Fitting a nanobody to ribonuclease P protein component 2

How can a binder cover a surface that mixes a bulky tryptophan and small hydrophobic side chains with acidic groups and exposed backbone? Nonpolar patches benefit from burial, while polar groups need partners to replace the water they lose. A site of strands and loops on ribonuclease P protein component 2 from Natronomonas pharaonis poses this problem.

Target sequence: MKHLPKHLRPRWRYLAVGLESWPDADIDRRAFQRELWFAAQNLIGDAGSAALDGSVLHFRFEDGDGEAVIRARRGEVDALRAVLATLSTVDGHPLGVVVRGVSGTVRACEEKYIRGPQEGTEERTVAFAGADRPAVVRNDRVTVELSGGPVGATALDIRDN

Starting nanobody: QWQLVESGGGLVQAGGSLRLSCTASGFTLENSTLGWYRQTAGNEREWVAFIFTGDVLGYADSVKGRFTISRDNAKNTVYLQMNSLKPEDTAVYYCAARRAGGNGEAHWGQGTPVTVSS

Folding the sequences together gives this model.
């Protein structure tokens, strides 16, 4: 099999990932990077891990939720996805990882898949069914708390006065 | 009001199986991060198994291959199937849930005791 030298081909792909744990988790970039390298070595061996060359470039984690941008060598995105699927713990905390998307540049990756701290989730009070009610807003979905349990709503059902 | 109610705990011989259930009322588990913790006397709670958003599963190393977490959205219930139980699995098991995607409050059940005898 022929491999072109790095300077002759596009070198990198960038994966945006969502991270979840429990609210008391204290996970930092170094711990996540270390577990990523360990998972790669365990799943695809030392040679596979070196070929993948996974590096965490952007990392944010607060209150049990976060995001990261991970760089992998071109052609290794599927390997990185497989490695990420094996991650279940970092520093003794449970960890869920979901891939949000893949881009050819860090900037495009961040613009498309990395948005503010709430990741489109916020809590606020909205007018719904003739009363002010607590609500959770996530990615343009609104869940309103009623006496019978939470219900989904649309912008037409809600007045944010 | 929001509640999580566990059931299915009890006394079992080593090598046996138990299935824990946790039913939610007052909120929908479908959009929640769900899991099980356990606690022995004098120790901190330790996580056991979780379902994260997108149905991403996680297991503590001590239970991988023996325990299976699952969810039934129609019944608003999360399960923990515990097989090949060991005396070291003796603990009070707590169901835990929070809304996916940030800021939601964590909710805990009252706990269900599991005792594994040798």
């Amino acid at each position: 099999m022929k491999h072109l030298p790095k300077h002759l081909r596009p070198r990198w792909r960038y994966l945006a990932v969502g991270l979840e744990s429990w609210p008391d988790a204290d996970i930092d970039r170094r711990a996540f990077q270390r577990e990523l390298w360990f998972a790669a070595q365990n799943l695809i061996g030392d040679a596979g891990s070196a070929a993948l060359d996974g590096s965490v470039l952007h990392f944010r984690f607060e209150d049990g939720d976060g995001e990261a941008v991970i760089r992998a060598r071109r052609g290794e995105v599927d390997a990185l996805r497989a490695v990420l699927a094996t991650l279940s713990t970092v520093d003794g905390h449970p960890l869920g990882v979901v891939v949000r998307g893949v881009s050819g540049t860090v900037r495009a990756c961040e613009e498309k898949y990395i948005r503010g701290p709430q990741e489109g989730t916020e809590e606020r009070t909205v007018a719904f069914a003739g009363a002010d009610r607590p609500a959770v807003v996530r990615n343009d979905r609104v869940t309103v708390e009623l006496s019978g349990g939470p219900v989904g709503a649309t912008a037409l059902d809600i007045r944010d006065n | 009001q929001w509640q999580l109610v566990e059931s299915g705990g009890g006394l079992v011989q080593a090598g046996g199986s138990l299935r824990l259930s946790c039913t939610a009322s007052g909120f929908t588990l479908e959009n929640s991060t769900l899991g099980w913790y356990r606690q022995t006397a004098g120790n901190e709670r330790e996580w056991v198994a979780f379902i994260f958003t997108g149905d991403v599963l996680g297991y503590a190393d001590s239970v991988k291959g023996r325990f299976t977490i699952s969810r039934d959205n129609a019944k608003n219930t999360v399960y923990l199937q515990m097989n090949s139980l060991k005396p070291e699995d003796t603990a009070v098991y707590y169901c835990a849930a929070r809304r996916a995607g940030g800021n939601g409050e964590a909710h805990w059940g009252q706990g269900t005791p599991v005792t594994v005898s040798s």

All structures here are computer models, and effects on binding are predicted from them rather than measured. Numbering runs sequentially along each chain, not by an antibody scheme, and residues belong to the nanobody unless marked as the target's. Each mutant is compared with the template, the best design so far.

1. Problem: Asn31 in CDR1 has no steady contact with the target. What does p.Asn31Gly do? Solution: The mutant ranks about the same, and the template stays. Gly31 also finds no partner, suggesting that this side chain contributes little.

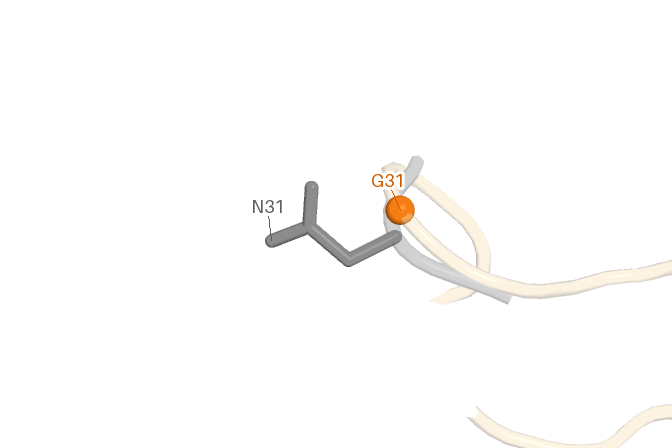
The p.Asn31Gly change, with old side chain gray and new orange; target residues, blue in other close-ups, are too distant to draw. Each close-up shows one of several predicted models, with close polar atoms joined by dashes; the discussion ignores those that don't recur across predictions.

2. Problem: In CDR3, Ala96 rests against target Trp22, Ala97 grazes it, and Arg99 has no steady partner. How does p.Ala96Ile + p.Ala97Val + p.Arg99Gln fare? Solution: It ranks worse and is dropped. No reliable pose emerges, so crowding of the target tryptophan by branched side chains is only a possibility.

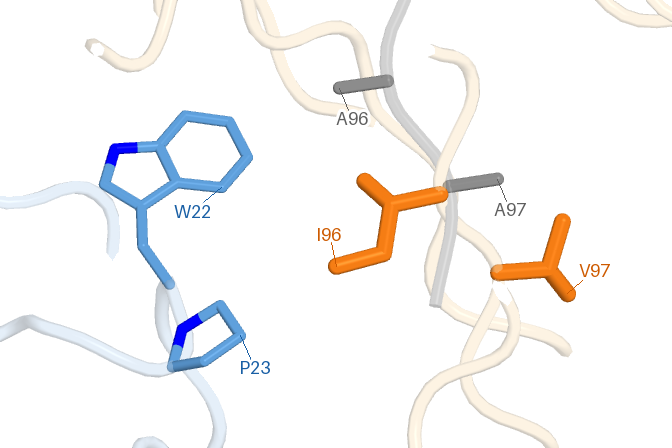
The p.Ala96Ile + p.Ala97Val changes beside target Trp22 and Pro23.

3. Problem: Thr33 in CDR1 hydrogen-bonds to target Glu20, Phe52 in CDR2 covers target Glu20, Ser21 and Pro94 through Gly96, and Arg99 is unengaged. What follows from p.Thr33Lys + p.Phe52Met + p.Arg99Tyr? Solution: The mutant ranks far lower, leaving the template in place. Its placement is uncertain. Losing the broad aromatic ring may matter, but the three effects cannot be separated.

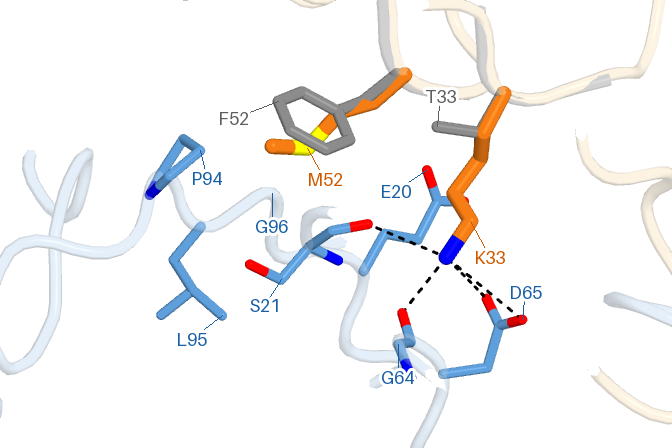
The p.Thr33Lys + p.Phe52Met changes near target residues including Glu20, Ser21 and Pro94.

4. Problem: Ala100 in CDR3 brushes target Glu20. Does adding a hydroxyl through p.Ala100Ser matter? Solution: The ranking is essentially unchanged, and the template stands. Ser100 hydrogen-bonds to target Glu20, but Arg98 loses its bond to target Ser21 and Trp108 leaves target Trp22, perhaps cancelling the gain.

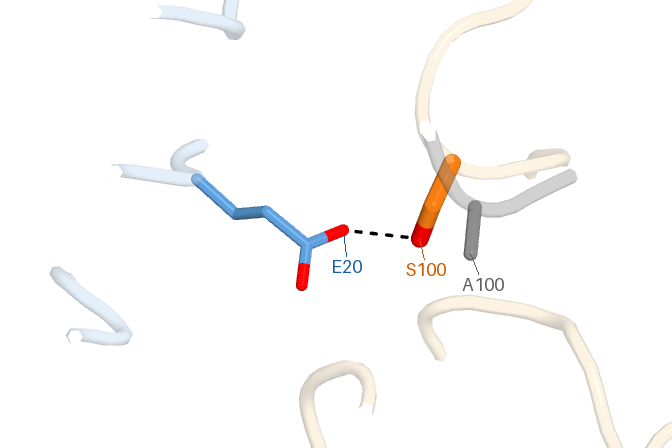
The p.Ala100Ser change beside target Glu20.

5. Problem: In CDR2, Asp55 lacks a steady contact and Gly58 skims target Ser88, while the backbone of CDR3 Gly102 bonds to target Asp65. What about p.Asp55Gly + p.Gly58Asn + p.Gly102Pro? Solution: The modelled interface improves, and this becomes the template. Asn58 lies against target Ser88 and hydrogen-bonds to the backbone of target Leu87 and Leu95. Gly55 and Pro102 have no steady partners. The amide plausibly helps by satisfying exposed backbone, though altered charge or loop shape could contribute.

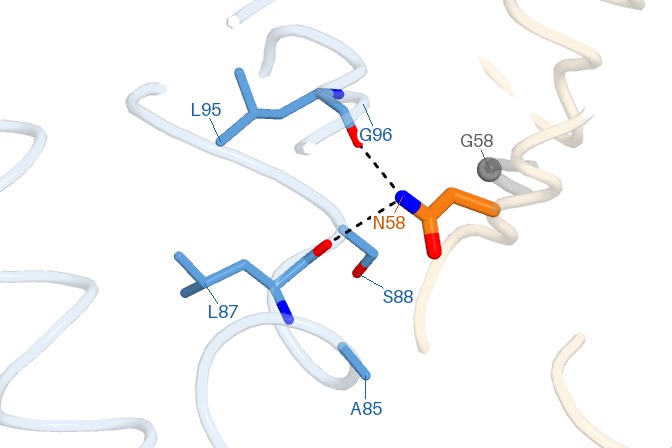
The p.Gly58Asn change among target residues including Leu87, Ser88 and Leu95.

6. Problem: Ala100 now has no steady contact, and Ala106 in CDR3 sits against target Trp22. What comes of p.Ala100Ser + p.Ala106Gly? Solution: The pair is expected to enhance affinity and is carried forward. Ser100 has no steady partner, and Gly106 only grazes target Trp22 and Pro23, so the contacts do not explain the gain.

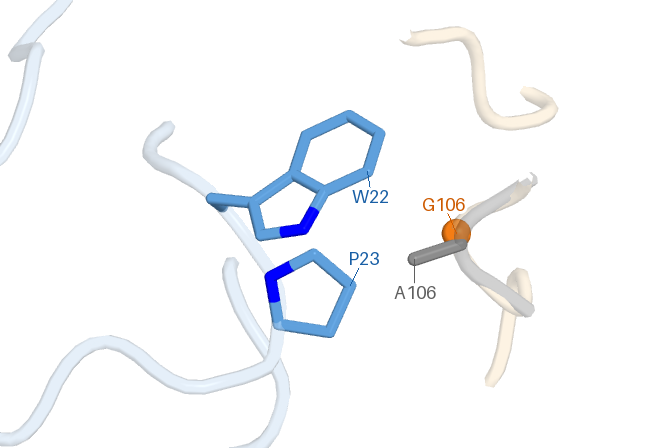
The p.Ala106Gly change beside target Trp22 and Pro23.

7. Problem: Thr33 hydrogen-bonds to target Glu20. How does the nonpolar replacement p.Thr33Ile compare? Solution: It ranks higher and joins the template. Ile33 presses against target Glu20. Elsewhere, Tyr37 gains a hydrogen bond to target His93, and Arg98 trades its salt bridge with target Asp65 for bonds to the backbone of target Ser21 and Gly64. Packing may be worth more here than the threonine's bond, or the benefit may be indirect.

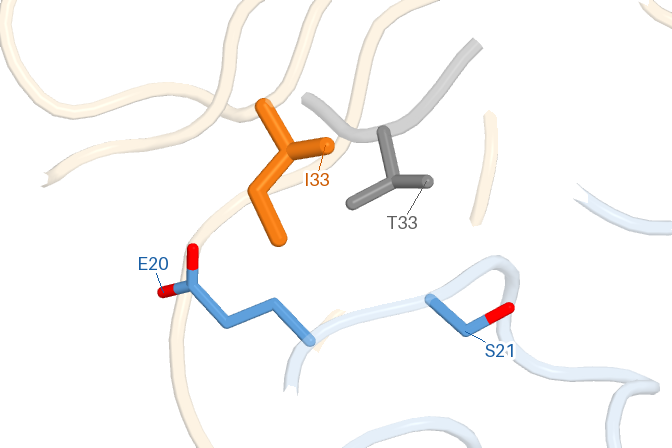
The p.Thr33Ile change beside target Glu20 and Ser21.

8. Problem: Val56 in CDR2 lightly touches target Gly96 through Val98, while Asn58 meets target Ser88 and bonds to the backbone of target Leu95. What does p.Val56Ile + p.Asn58Arg bring? Solution: The modelled interface deteriorates, and the template is retained. Ile56 makes only glancing contact. Arg58 bonds to the backbone of target Ala85, Leu87 and Leu95, but Tyr37 and Trp47 lose hold of target His93. Accommodating the long arginine may unsettle these framework contacts.

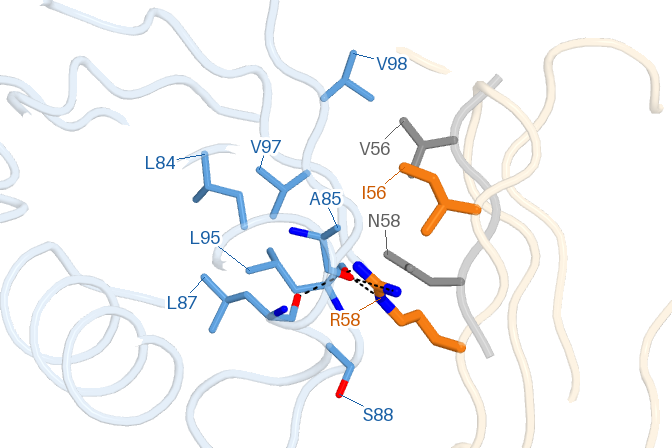
The p.Val56Ile + p.Asn58Arg changes near target residues including Ala85, Leu87, Leu95 and Val98.

9. Problem: In CDR2, Thr53 lies against target Glu20 and bonds to it through both backbone and side chain, Gly54 is unengaged, and Val56 skims the target strand ending at Val98. Where does p.Thr53Ser + p.Gly54Ala + p.Val56Ile land? Solution: It ranks slightly better and becomes the template. In a shifted pose, Ser53 preserves the hydrogen bonding, while Ala54 and Ile56 settle against target Val98. The added hydrophobic contact may account for the small gain.

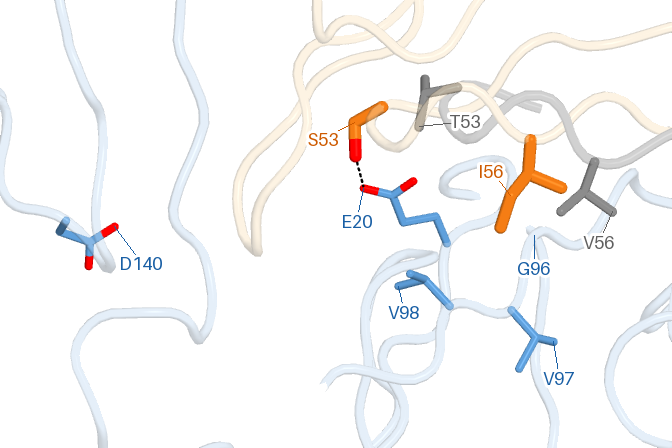
The p.Thr53Ser + p.Val56Ile changes near target residues including Glu20, Val97 and Val98.

10. Problem: Ile56 contacts target Val98, Asn58 engages target Ser88 and Leu95, and Gly106 brushes target Trp22 and Pro23. What happens with p.Ile56Trp + p.Asn58Lys + p.Gly106Phe? Solution: The combination is predicted to impair binding severely and is discarded. The nanobody cannot be placed with confidence. All three residues grow, so crowding is plausible, but none can be singled out.

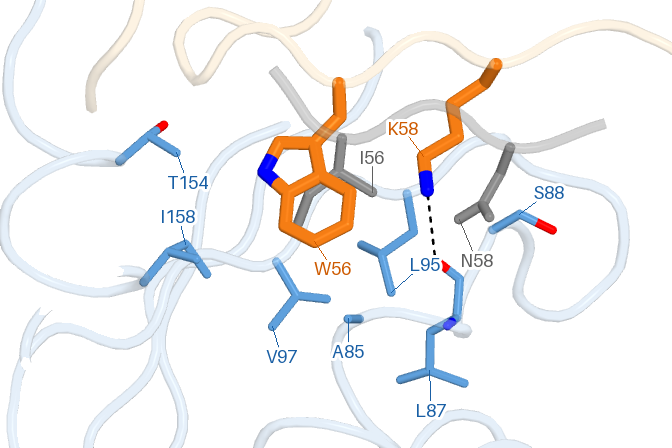
The p.Ile56Trp + p.Asn58Lys changes near target residues including Ser88, Leu95 and Val97.

11. Problem: Phe52 spans target Glu20, Pro94, Leu95 and Gly96. What is the effect of p.Phe52Ser? Solution: The mutant ranks far worse, so phenylalanine stays. Ser52 scarcely reaches target Glu20 and Gly96, the pose moves, and contacts with target His93 and Val98 are lost. A small polar group apparently cannot replace the ring's broad packing surface.

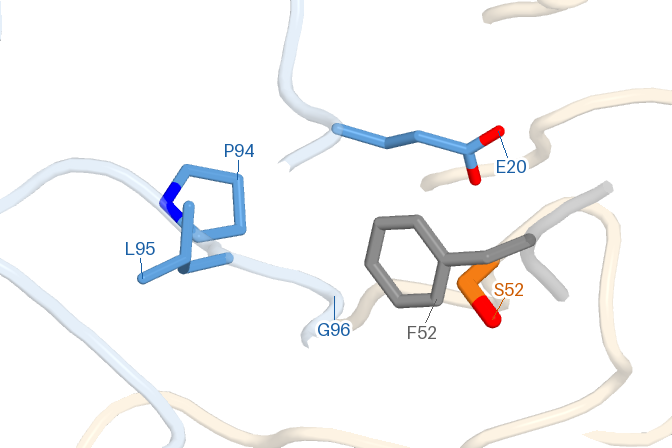
The p.Phe52Ser change beside target Glu20, Pro94, Leu95 and Gly96.

12. Problem: Asn31 still lacks a steady partner. Does p.Asn31His make a difference? Solution: Predicted binding holds about level, and the template is kept. His31 makes no steady contact either, consistent with a position outside the interface.

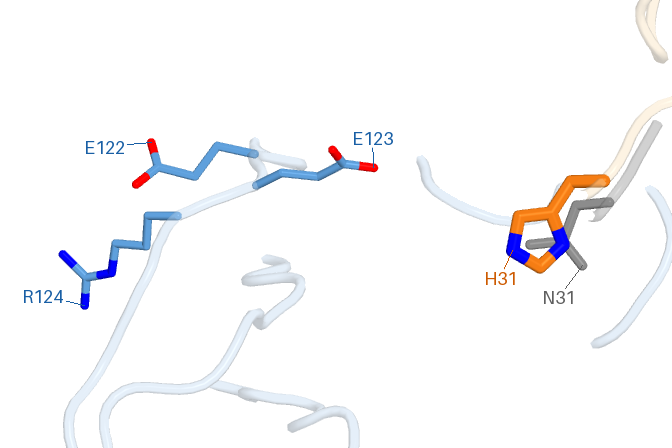
The p.Asn31His change with target Glu122, Glu123 and Arg124.

13. Problem: Ala54 touches target Val98, Asn58 engages target Ser88 and Leu95, and Gly106 grazes target Trp22 and Pro23. How does p.Ala54Gly + p.Asn58Arg + p.Gly106Pro perform? Solution: It is expected to reduce affinity and is set aside. Arg58 adds a bond to the backbone of target Leu87, and Pro106 nestles against target Trp22 and Pro23. However, the pose shifts, positions 54 and 56 release target Val98, and framework contacts with target His93 disappear. These losses may outweigh the gains.

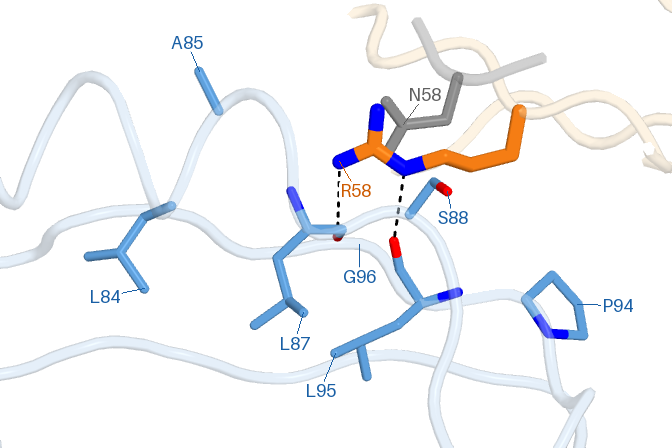
The p.Asn58Arg change among target residues including Leu87, Ser88 and Leu95.

14. Problem: In the current template, Ser100 hydrogen-bonds to target Glu20. What does p.Ser100Asn do? Solution: The ranking hardly moves, and serine remains. Asn100 only brushes target Glu20, while Pro102 picks up contacts, including target Asp65. The serine's bond seems either minor or easily compensated.

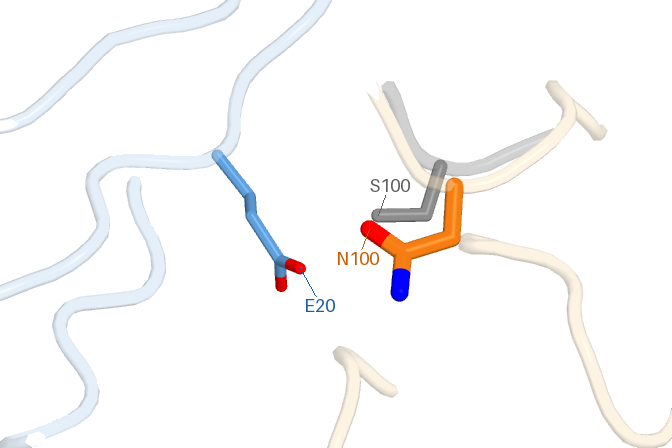
The p.Ser100Asn change beside target Glu20.

The best design overall is mutant 9, which inherits the changes of mutants 5, 6 and 7. It ranks far higher than the starting nanobody, and its interface is predicted with confidence.

Final nanobody: QWQLVESGGGLVQAGGSLRLSCTASGFTLENSILGWYRQTAGNEREWVAFIFSAGILNYADSVKGRFTISRDNAKNTVYLQMNSLKPEDTAVYYCAARRSGPNGEGHWGQGTPVTVSS

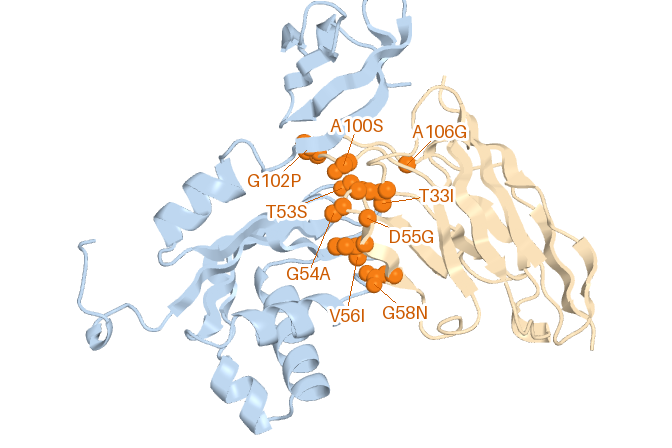
The final complex, with the target pale blue, the nanobody pale orange and side chains that differ from the start as orange spheres.

What does this target want from a binder? The predictions favor an aromatic core, most clearly Phe52 across target Glu20 and Pro94 through Gly96. Tyr37, Phe50, Ala96, Arg98 and Trp108 surround target Trp22, and Trp47 covers target His93 and Pro94, although none of these nanobody residues is varied alone.

Around that core, the models favor nonpolar Ile33 against target Glu20, with Ser53 supplying hydrogen bonds. Evidence from combined changes supports modest hydrophobic residues at nanobody positions 54 and 56 for target Val98, a compact amide at 58 for the target backbone, and glycine at 106. Positions 31 and 100 tolerate the residues tried.

The predictions argue against shrinking Phe52 and, less directly, against long cationic side chains at position 58 or extra CDR3 bulk beside target Trp22. They favor new hydrogen bonds when the surrounding packing survives.